Engineer: The target is a DUF2513 domain-containing protein from Weissella, possibly a single domain of it: MKLDYNYLRDVMIAIEAAERRVTTRLRIDGLIQSSPTLQKHSLEETYFVLTQLEDAKLADVVTSAAMDADIGQLTFAGNEFLNNIRSDKVWKSVLTKVAKTAGSASLTIVANLAQLEMSKRLGLN

The starting nanobody, numbered sequentially along its chain, is: QVQLQQSGGGLVQAGGSLRLSCAASGRTSSINQMGWFRQAPGKEREFVGGIYLRFNFTTYADSVRGRFTISRDDAKATVYLQMNSLKPEDTAVYYCATSSSRKTRLFEEDVDIWGQGTQVTVSS

Modelled complex:
């Protein structure tokens, strides 16, 4: 399954926005129920994005074989990444650059490009 | 081809309960979702609740969450809507619906087949 970067950002926003105590963990159905955006996607696509967030250590997620997940909070790295890509200006610039240069890139490369784009916009070299 | 048979409904006092049934027959292997919409007089049809059959993943409208429950009978290709703590504002024609969509929620634009509708009336 191909990673949809815009949907990955949508899932990260849903994890951040879910109303709960910091120590409370969600199941995948609870996350989907809390987000109208996630409801428009398949369970398989949402599960796939969660596996990518887990592997990249962007969120405290433990996926299971039954198409389920135990979902904590975004990690420090996840919050840093989301803060850089929350702006549509930054995000569109990053995704356009990826499309023009390589057509696709790893999530690690995308995160690095987002940090560089934010630094550029803040006047940092 | 898929056909839907709805059953249940009727008149009930506020605070009461009803159970609606929707049985699918025919080429049911293409059905990914089943659920209910309702339409009160003078209002647009609205989502009530649905189930994604493969994973028994249920979704409900906010106005019914905690009061209505969807369940299924795997052997009969039948879904049920258990309606508890009924209110006068739940009065409507309830339509069973099916979809081949793989979205986790059942959206009206994705419905393939509609049931005939059943009247639910909740008196105060």
């Amino acid at each position: 399954m191909k990673l949809d970067y815009n949907y990955l950002r949508d899932v990260m926003i849903a994890i951040e926005a879910a109303e709960r105590r910091v120590t409370t963990r969600l199941r995948i159905d609870g996350l989907i129920q809390s987000s109208p955006t996630l409801q428009k996607h398949s369970l398989e696509e949402t599960y796939f994005v969660l596996t990518q967030l887990e592997d990249a250590k962007l969120a405290d997620v433990v996926t299971s074989a039954a198409m389920d997940a135990d979902i904590g909070q975004l990690t420090f790295a996840g919050n840093e990444f989301l803060n850089n890509i929350r702006s549509d200006k930054v995000w569109k610039s990053v995704l356009t650059k990826v499309a023009k240069t390589a057509g696709s890139a790893s999530l690690t490369i995308v995160a690095n490009l987002a940090q560089l784009e934010m630094s550029k916009r803040l006047g940092l070299n | 081809q898929v056909q839907l048979q709805q059953s249940g409904g009727g008149l009930v006092q506020a605070g009461g309960s009803l159970r609606l049934s929707c049985a699918a027959s025919g080429r049911t292997s293409s059905i990914n979702q089943m659920g209910w919409f309702r339409q009160a007089p003078g209002k647009e049809r609205e989502f009530v609740g649905g189930i994604y059959l493969r994973f028994n993943f249920t979704t409900y409208a906010d106005s019914v969450r905690g009061r209505f429950t969807i369940s299924r009978d795997d052997a009969k290709a039948t879904v049920y809507l258990q309606m508890n703590s009924l209110k006068p504002e739940d009065t409507a024609v309830y339509y069973c619906a099916t979809s081949s969509s793989r979205k986790t929620r059942l959206f009206e634009e994705d419905v393939d087949i509609w049931g005939q509708g059943t009247q639910v009336t909740v008196s105060s």

Analyst: All structures and binding outcomes here are computed, and none has been measured in an experiment.

Engineer: What happens with asparagine in place of Thr104, in the nanobody's CDR3?

Analyst: Predicted affinity rises, and this mutant becomes the current lead. Threonine already hydrogen-bonds to the backbone of the target's Gln39 and His41. Asparagine stays bonded to both and adds bonds to the backbone of Leu38 and Leu43, and to Thr46. Its longer side chain can donate and accept hydrogen bonds, which probably suits this loop between target helices. Elsewhere, the binder's Phe57 gains contact with Leu43, while its Arg54 loses a salt bridge to the target's Glu44.

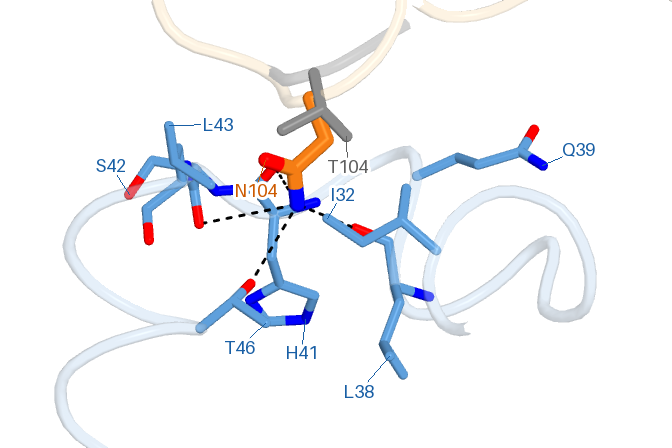
Asparagine (orange) in place of Thr104 (gray), with target residues in blue, including Leu38, Gln39, His41, Leu43 and Thr46. In every panel, a dashed line is a polar contact in that particular model; a bond that most other predictions lack is treated as absent in the text.

Engineer: In CDR2, what about methionine in place of Phe55 and alanine in place of Thr58?

Analyst: The pair is predicted to be neutral, so the lead stands. Phe55 rests against the target's Leu43 and Met67, whereas methionine only grazes them. Position 58 hardly reaches the target's Asp29 with either side chain. Looser contact at 55 seems tolerable in this combination.

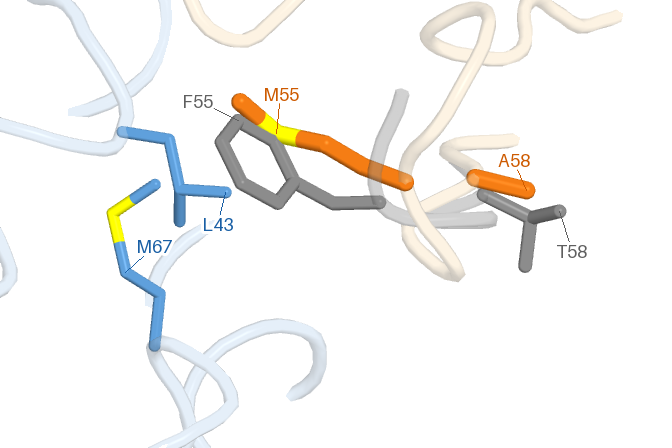
Methionine in place of Phe55 and alanine in place of Thr58, with the target's Leu43 and Met67.

Engineer: And proline in place of Phe55, serine in place of Arg105 and isoleucine in place of Phe107?

Analyst: Predicted affinity falls sharply, and the mutant is dropped. In the lead, Phe55 covers the target's Leu43 and Met67, while CDR3's Arg105 lies against Gln39 and Phe107 against Gln39 and Lys40. The mutant has no reliable modelled placement. Shrinking side chains in both loops may remove too much contact, and proline could distort CDR2, but no single change can be blamed.

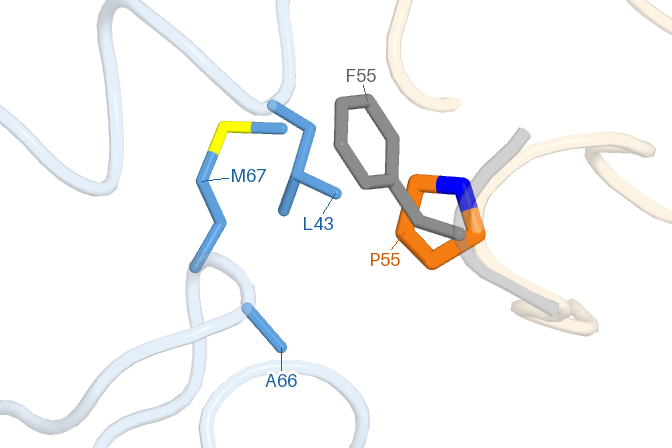
Proline in place of Phe55, with the target's Leu43, Ala66 and Met67.

Engineer: How does glycine in place of Phe55 fare, with leucine in place of Arg102 and tyrosine in place of Arg105?

Analyst: The modelled interface deteriorates, so we keep the lead. Glycine gives up the target's Met67 and only brushes Leu43. Position 102 in CDR3 stays marginal, and Tyr105 preserves the contact and backbone hydrogen bond with the target's Gln39. The binder's Tyr52 and Thr59 gain contact with the target's Leu43 and Gln33, respectively. Losing the ring at 55 may hurt, though either arginine could also matter.

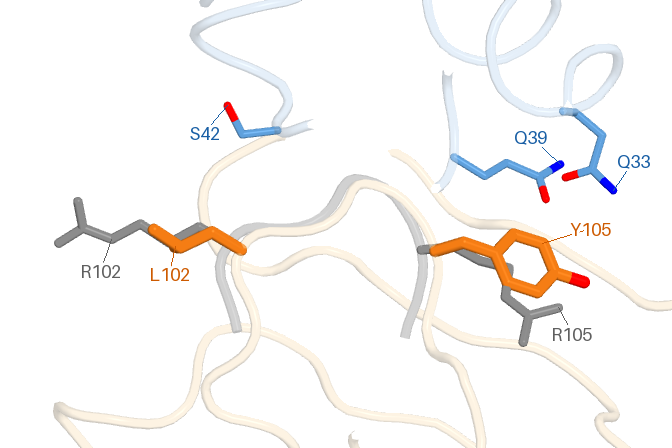
Tyrosine in place of Arg105 and leucine in place of Arg102, with the target's Gln33, Gln39 and Ser42.

Engineer: What does aspartate in place of Lys103 do on its own?

Analyst: It is predicted to be strongly deleterious and is not kept. Lys103, in CDR3, lies against the target's Lys40, so charge alone might suggest an acid would help. Yet the mutant cannot be positioned with confidence. Perhaps lysine's long hydrocarbon stem supplies packing that short, charged aspartate cannot.

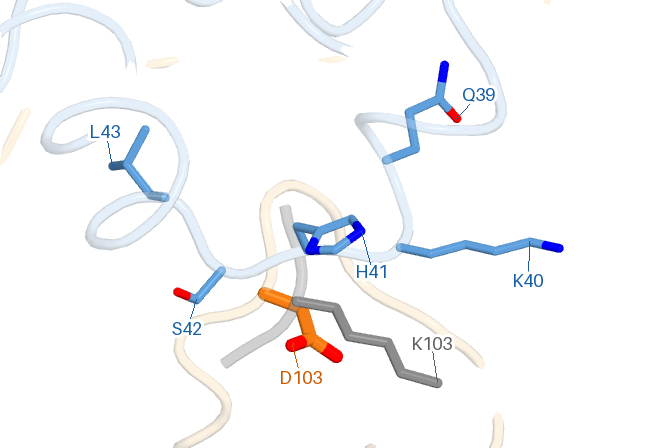
Aspartate in place of Lys103, with the target's stretch from Gln39 to Leu43.

Engineer: Suppose we put tyrosine in place of Thr58 and phenylalanine in place of Arg105?

Analyst: Predicted affinity is much lower, and the lead is unchanged. Position 58 trades a faint contact with the target's Asp29 for one with its Gln33, and Phe105 holds Gln39 as arginine does. The binder's Phe57 loses the target's Leu43, but Arg54 recovers its salt bridge to Glu44 and Thr59 meets Gln33. These mixed shifts don't explain so large a loss.

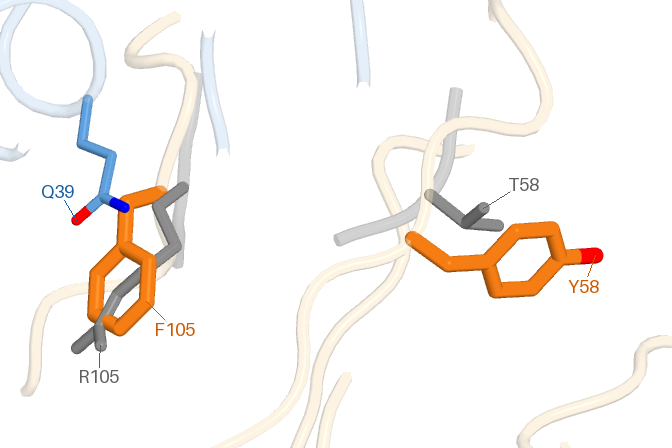
Phenylalanine in place of Arg105 and tyrosine in place of Thr58, with the target's Gln39.

Engineer: What about leucine in place of Arg102 with tyrosine in place of Phe107?

Analyst: Predicted affinity falls, so neither is carried forward. Leu102, like arginine, only skims the target's His41, Ser42 and Leu43, and Tyr107 keeps the contacts with Gln39 and Lys40. The contacts leave the loss unexplained. The removed charge or the added hydroxyl could be responsible.

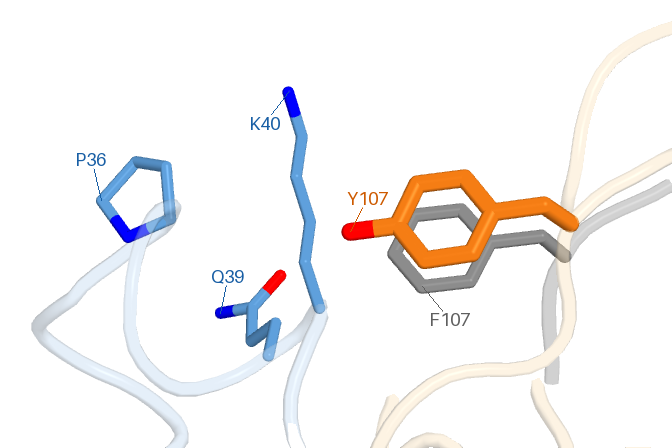
Tyrosine in place of Phe107, with the target's Pro36, Gln39 and Lys40.

Engineer: And tyrosine in place of Phe57 with lysine in place of Arg102?

Analyst: This pair is predicted to be deleterious and is set aside. Either ring at 57, in CDR2, sits against the target's Asp29, Ile32 and Leu43, and Lys102 remains peripheral. With contacts unchanged, I can only suggest that a hydroxyl is awkward beside this partly hydrophobic patch, or that arginine helps indirectly.

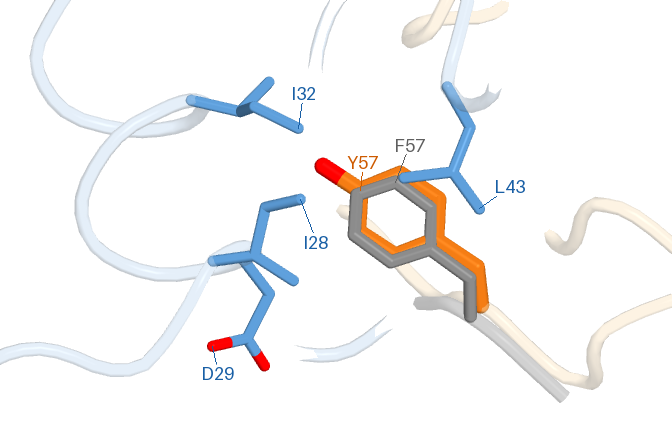
Tyrosine in place of Phe57, with the target's Ile28, Asp29, Ile32 and Leu43.

Engineer: What comes of alanine in place of Phe57 and lysine in place of Phe107?

Analyst: The modelled interface deteriorates severely, so the lead stays. No dependable binding arrangement emerges. Alanine is too small to cover the target's Ile32 and Leu43 as the ring does, and Lys107 would bring positive charge near the target's Lys40. Either could plausibly contribute.

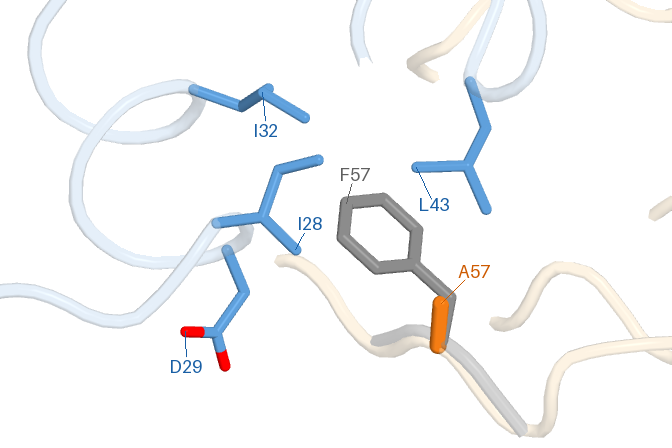
Alanine in place of Phe57, laid onto the earlier design's pose, with the target's Ile28, Asp29, Ile32 and Leu43.

Engineer: How about tyrosine in place of Phe57, this time with histidine in place of Arg105?

Analyst: Predicted affinity is lower, and we pass over this mutant. Both positions keep their contacts, including the backbone bond from 105 to the target's Gln39, but the framework's Arg65 loses the target's Gln33. Both mutants carrying Tyr57 do worse, which casts suspicion on the hydroxyl without isolating it.

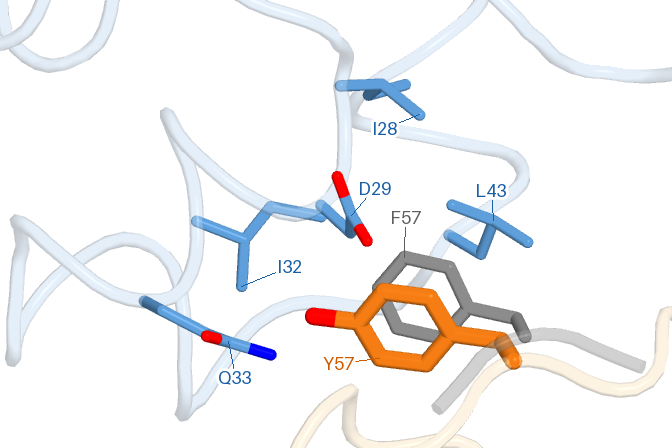
Tyrosine in place of Phe57, with the target's Ile28, Asp29, Ile32, Gln33 and Leu43.

Engineer: What does lysine in place of Arg54 do?

Analyst: Predicted affinity is essentially unchanged, and the lead keeps arginine. Neither side chain at this CDR2 position makes lasting contact with the target, and the positive charge is conserved, so there is probably little to gain or lose.

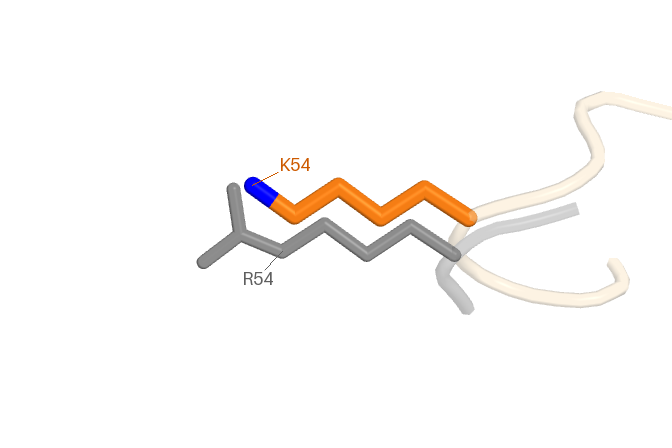
Lysine in place of Arg54, with no target residue close enough to be drawn.

Engineer: And serine in place of Asn56?

Analyst: That change is predicted to be neutral and is not adopted. Although it sits between the binder's Phe55 and Phe57, both of which touch the target, position 56 has no stable contact before or after.

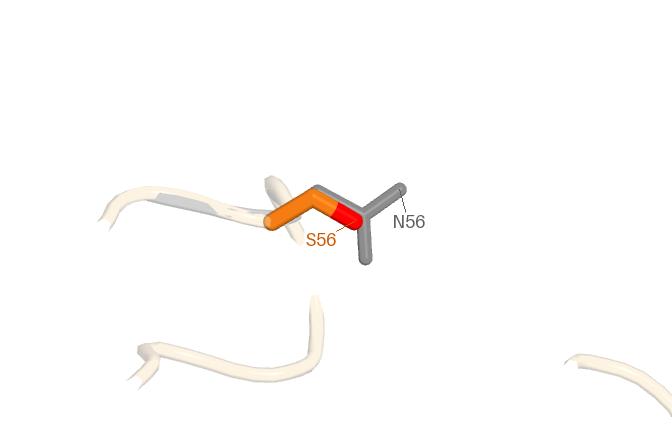
Serine in place of Asn56, with no target residue near enough to show.

Engineer: What if lysine in place of Arg54 comes with serine in place of Asn104?

Analyst: The modelled interface improves, making this mutant the current lead, with both changes. Serine keeps the hydrogen bonds to the backbone of the target's Gln39, His41 and Leu43, but gives up those to Leu38 and Thr46 and the contact with Ser42. Meanwhile, the binder's Phe55 gains contact with the target's Glu44. Lys54 still has no steady partner and is neutral alone, which points to serine, at least alongside lysine. The smaller residue may let the binder settle differently, so extra hydrogen bonds need not mean higher predicted affinity.

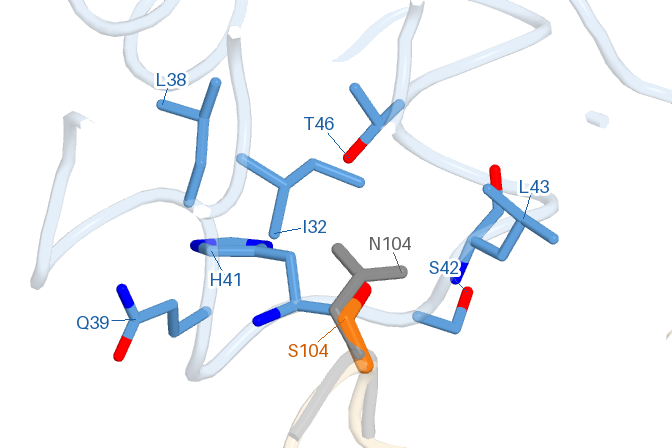
Serine in place of Asn104, with target residues including Leu38, Gln39, His41, Leu43 and Thr46.

Engineer: From there, what about asparagine in place of Phe55, arginine in place of Phe57 and valine in place of Ser104?

Analyst: Predicted affinity falls steeply, and the lead stands. The mutant finds no trustworthy position on the target. Both rings beside the target's Leu43 give way to polar side chains, and valine has no hydroxyl to offer the target's backbone. Each is a plausible cost, but they can't be separated.

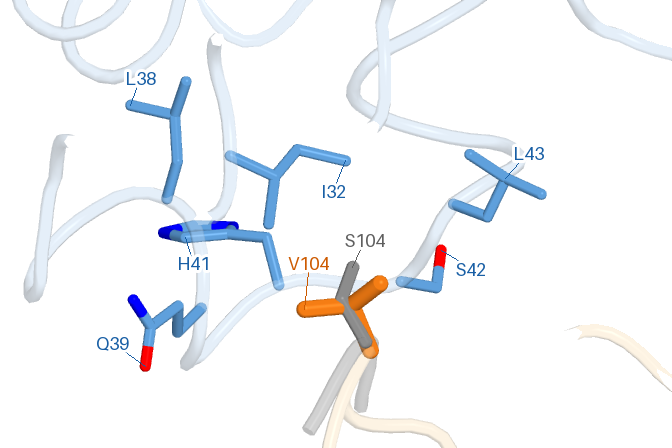
Valine in place of Ser104, with the target's Ile32, Leu38, Gln39, His41, Ser42 and Leu43.

Engineer: And threonine in place of the binder's own Gln33, histidine in place of Phe55 and asparagine in place of Ser104?

Analyst: Predicted affinity is higher, and this becomes the current lead. Histidine keeps a ring against the target's Leu43 and Met67 while hydrogen-bonding to Glu44. The binder's Tyr52 now also bonds to Glu44 and leans against it and Leu43. Asn104 restores the bonds to the target's Leu38 and Thr46. Position 33, in CDR1, has no consistent contact either way. Better polar pairing around Glu44 may help, but the credit belongs to the changes together.

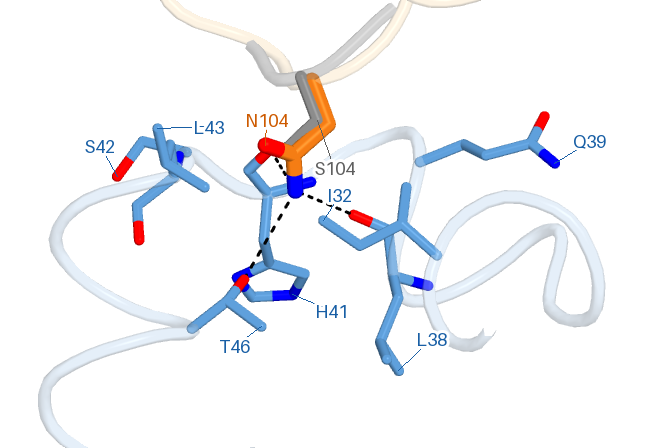
Asparagine in place of Ser104, with target residues including Ile32, Leu38, Gln39, His41, Leu43 and Thr46.

Engineer: Which design comes out best overall?

Analyst: That one, with Thr33, Lys54, His55 and Asn104. Its predicted affinity is far higher than the starting nanobody's, and its interface is modelled with confidence. The sequence is: QVQLQQSGGGLVQAGGSLRLSCAASGRTSSINTMGWFRQAPGKEREFVGGIYLKHNFTTYADSVRGRFTISRDDAKATVYLQMNSLKPEDTAVYYCATSSSRKNRLFEEDVDIWGQGTQVTVSS

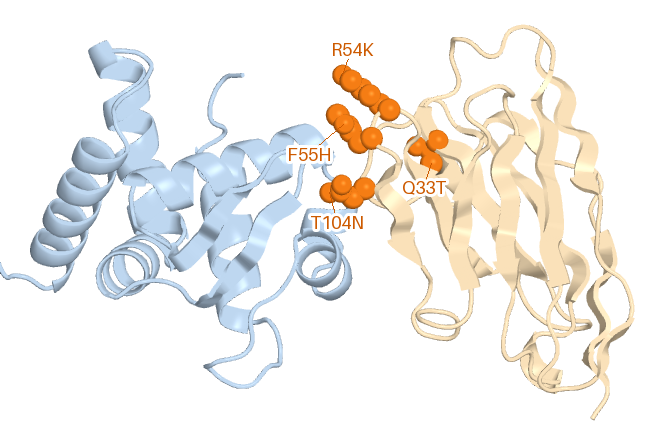
The whole final complex, with the target pale blue, the binder pale orange and side chains that differ from the start as orange spheres.

Engineer: So what does this target want from a binder?

Analyst: The predictions favor a compact polar side chain at binder position 104, asparagine or serine, bonding to the target's backbone around His41. Beside it, they favor the long Lys103 against the target's Lys40, Arg105 along Gln39, and Phe107 against both.

In CDR2, they favor phenylalanine at 57 over the target's Ile32 and Leu43, and side chains that combine packing with hydrogen bonding to Glu44, as Tyr52 and His55 do. The framework's Tyr60, Asp62 and Arg65 meet the target's Gln33. Positions 54 and 56 tolerate conservative changes.

The clearest thing to avoid is aspartate at 103. With less certainty, since these changes come in combinations, the predictions also disfavor glycine or proline at 55, valine at 104, and replacing Phe57, Arg102, Arg105 or Phe107, even where the contacts appear to survive.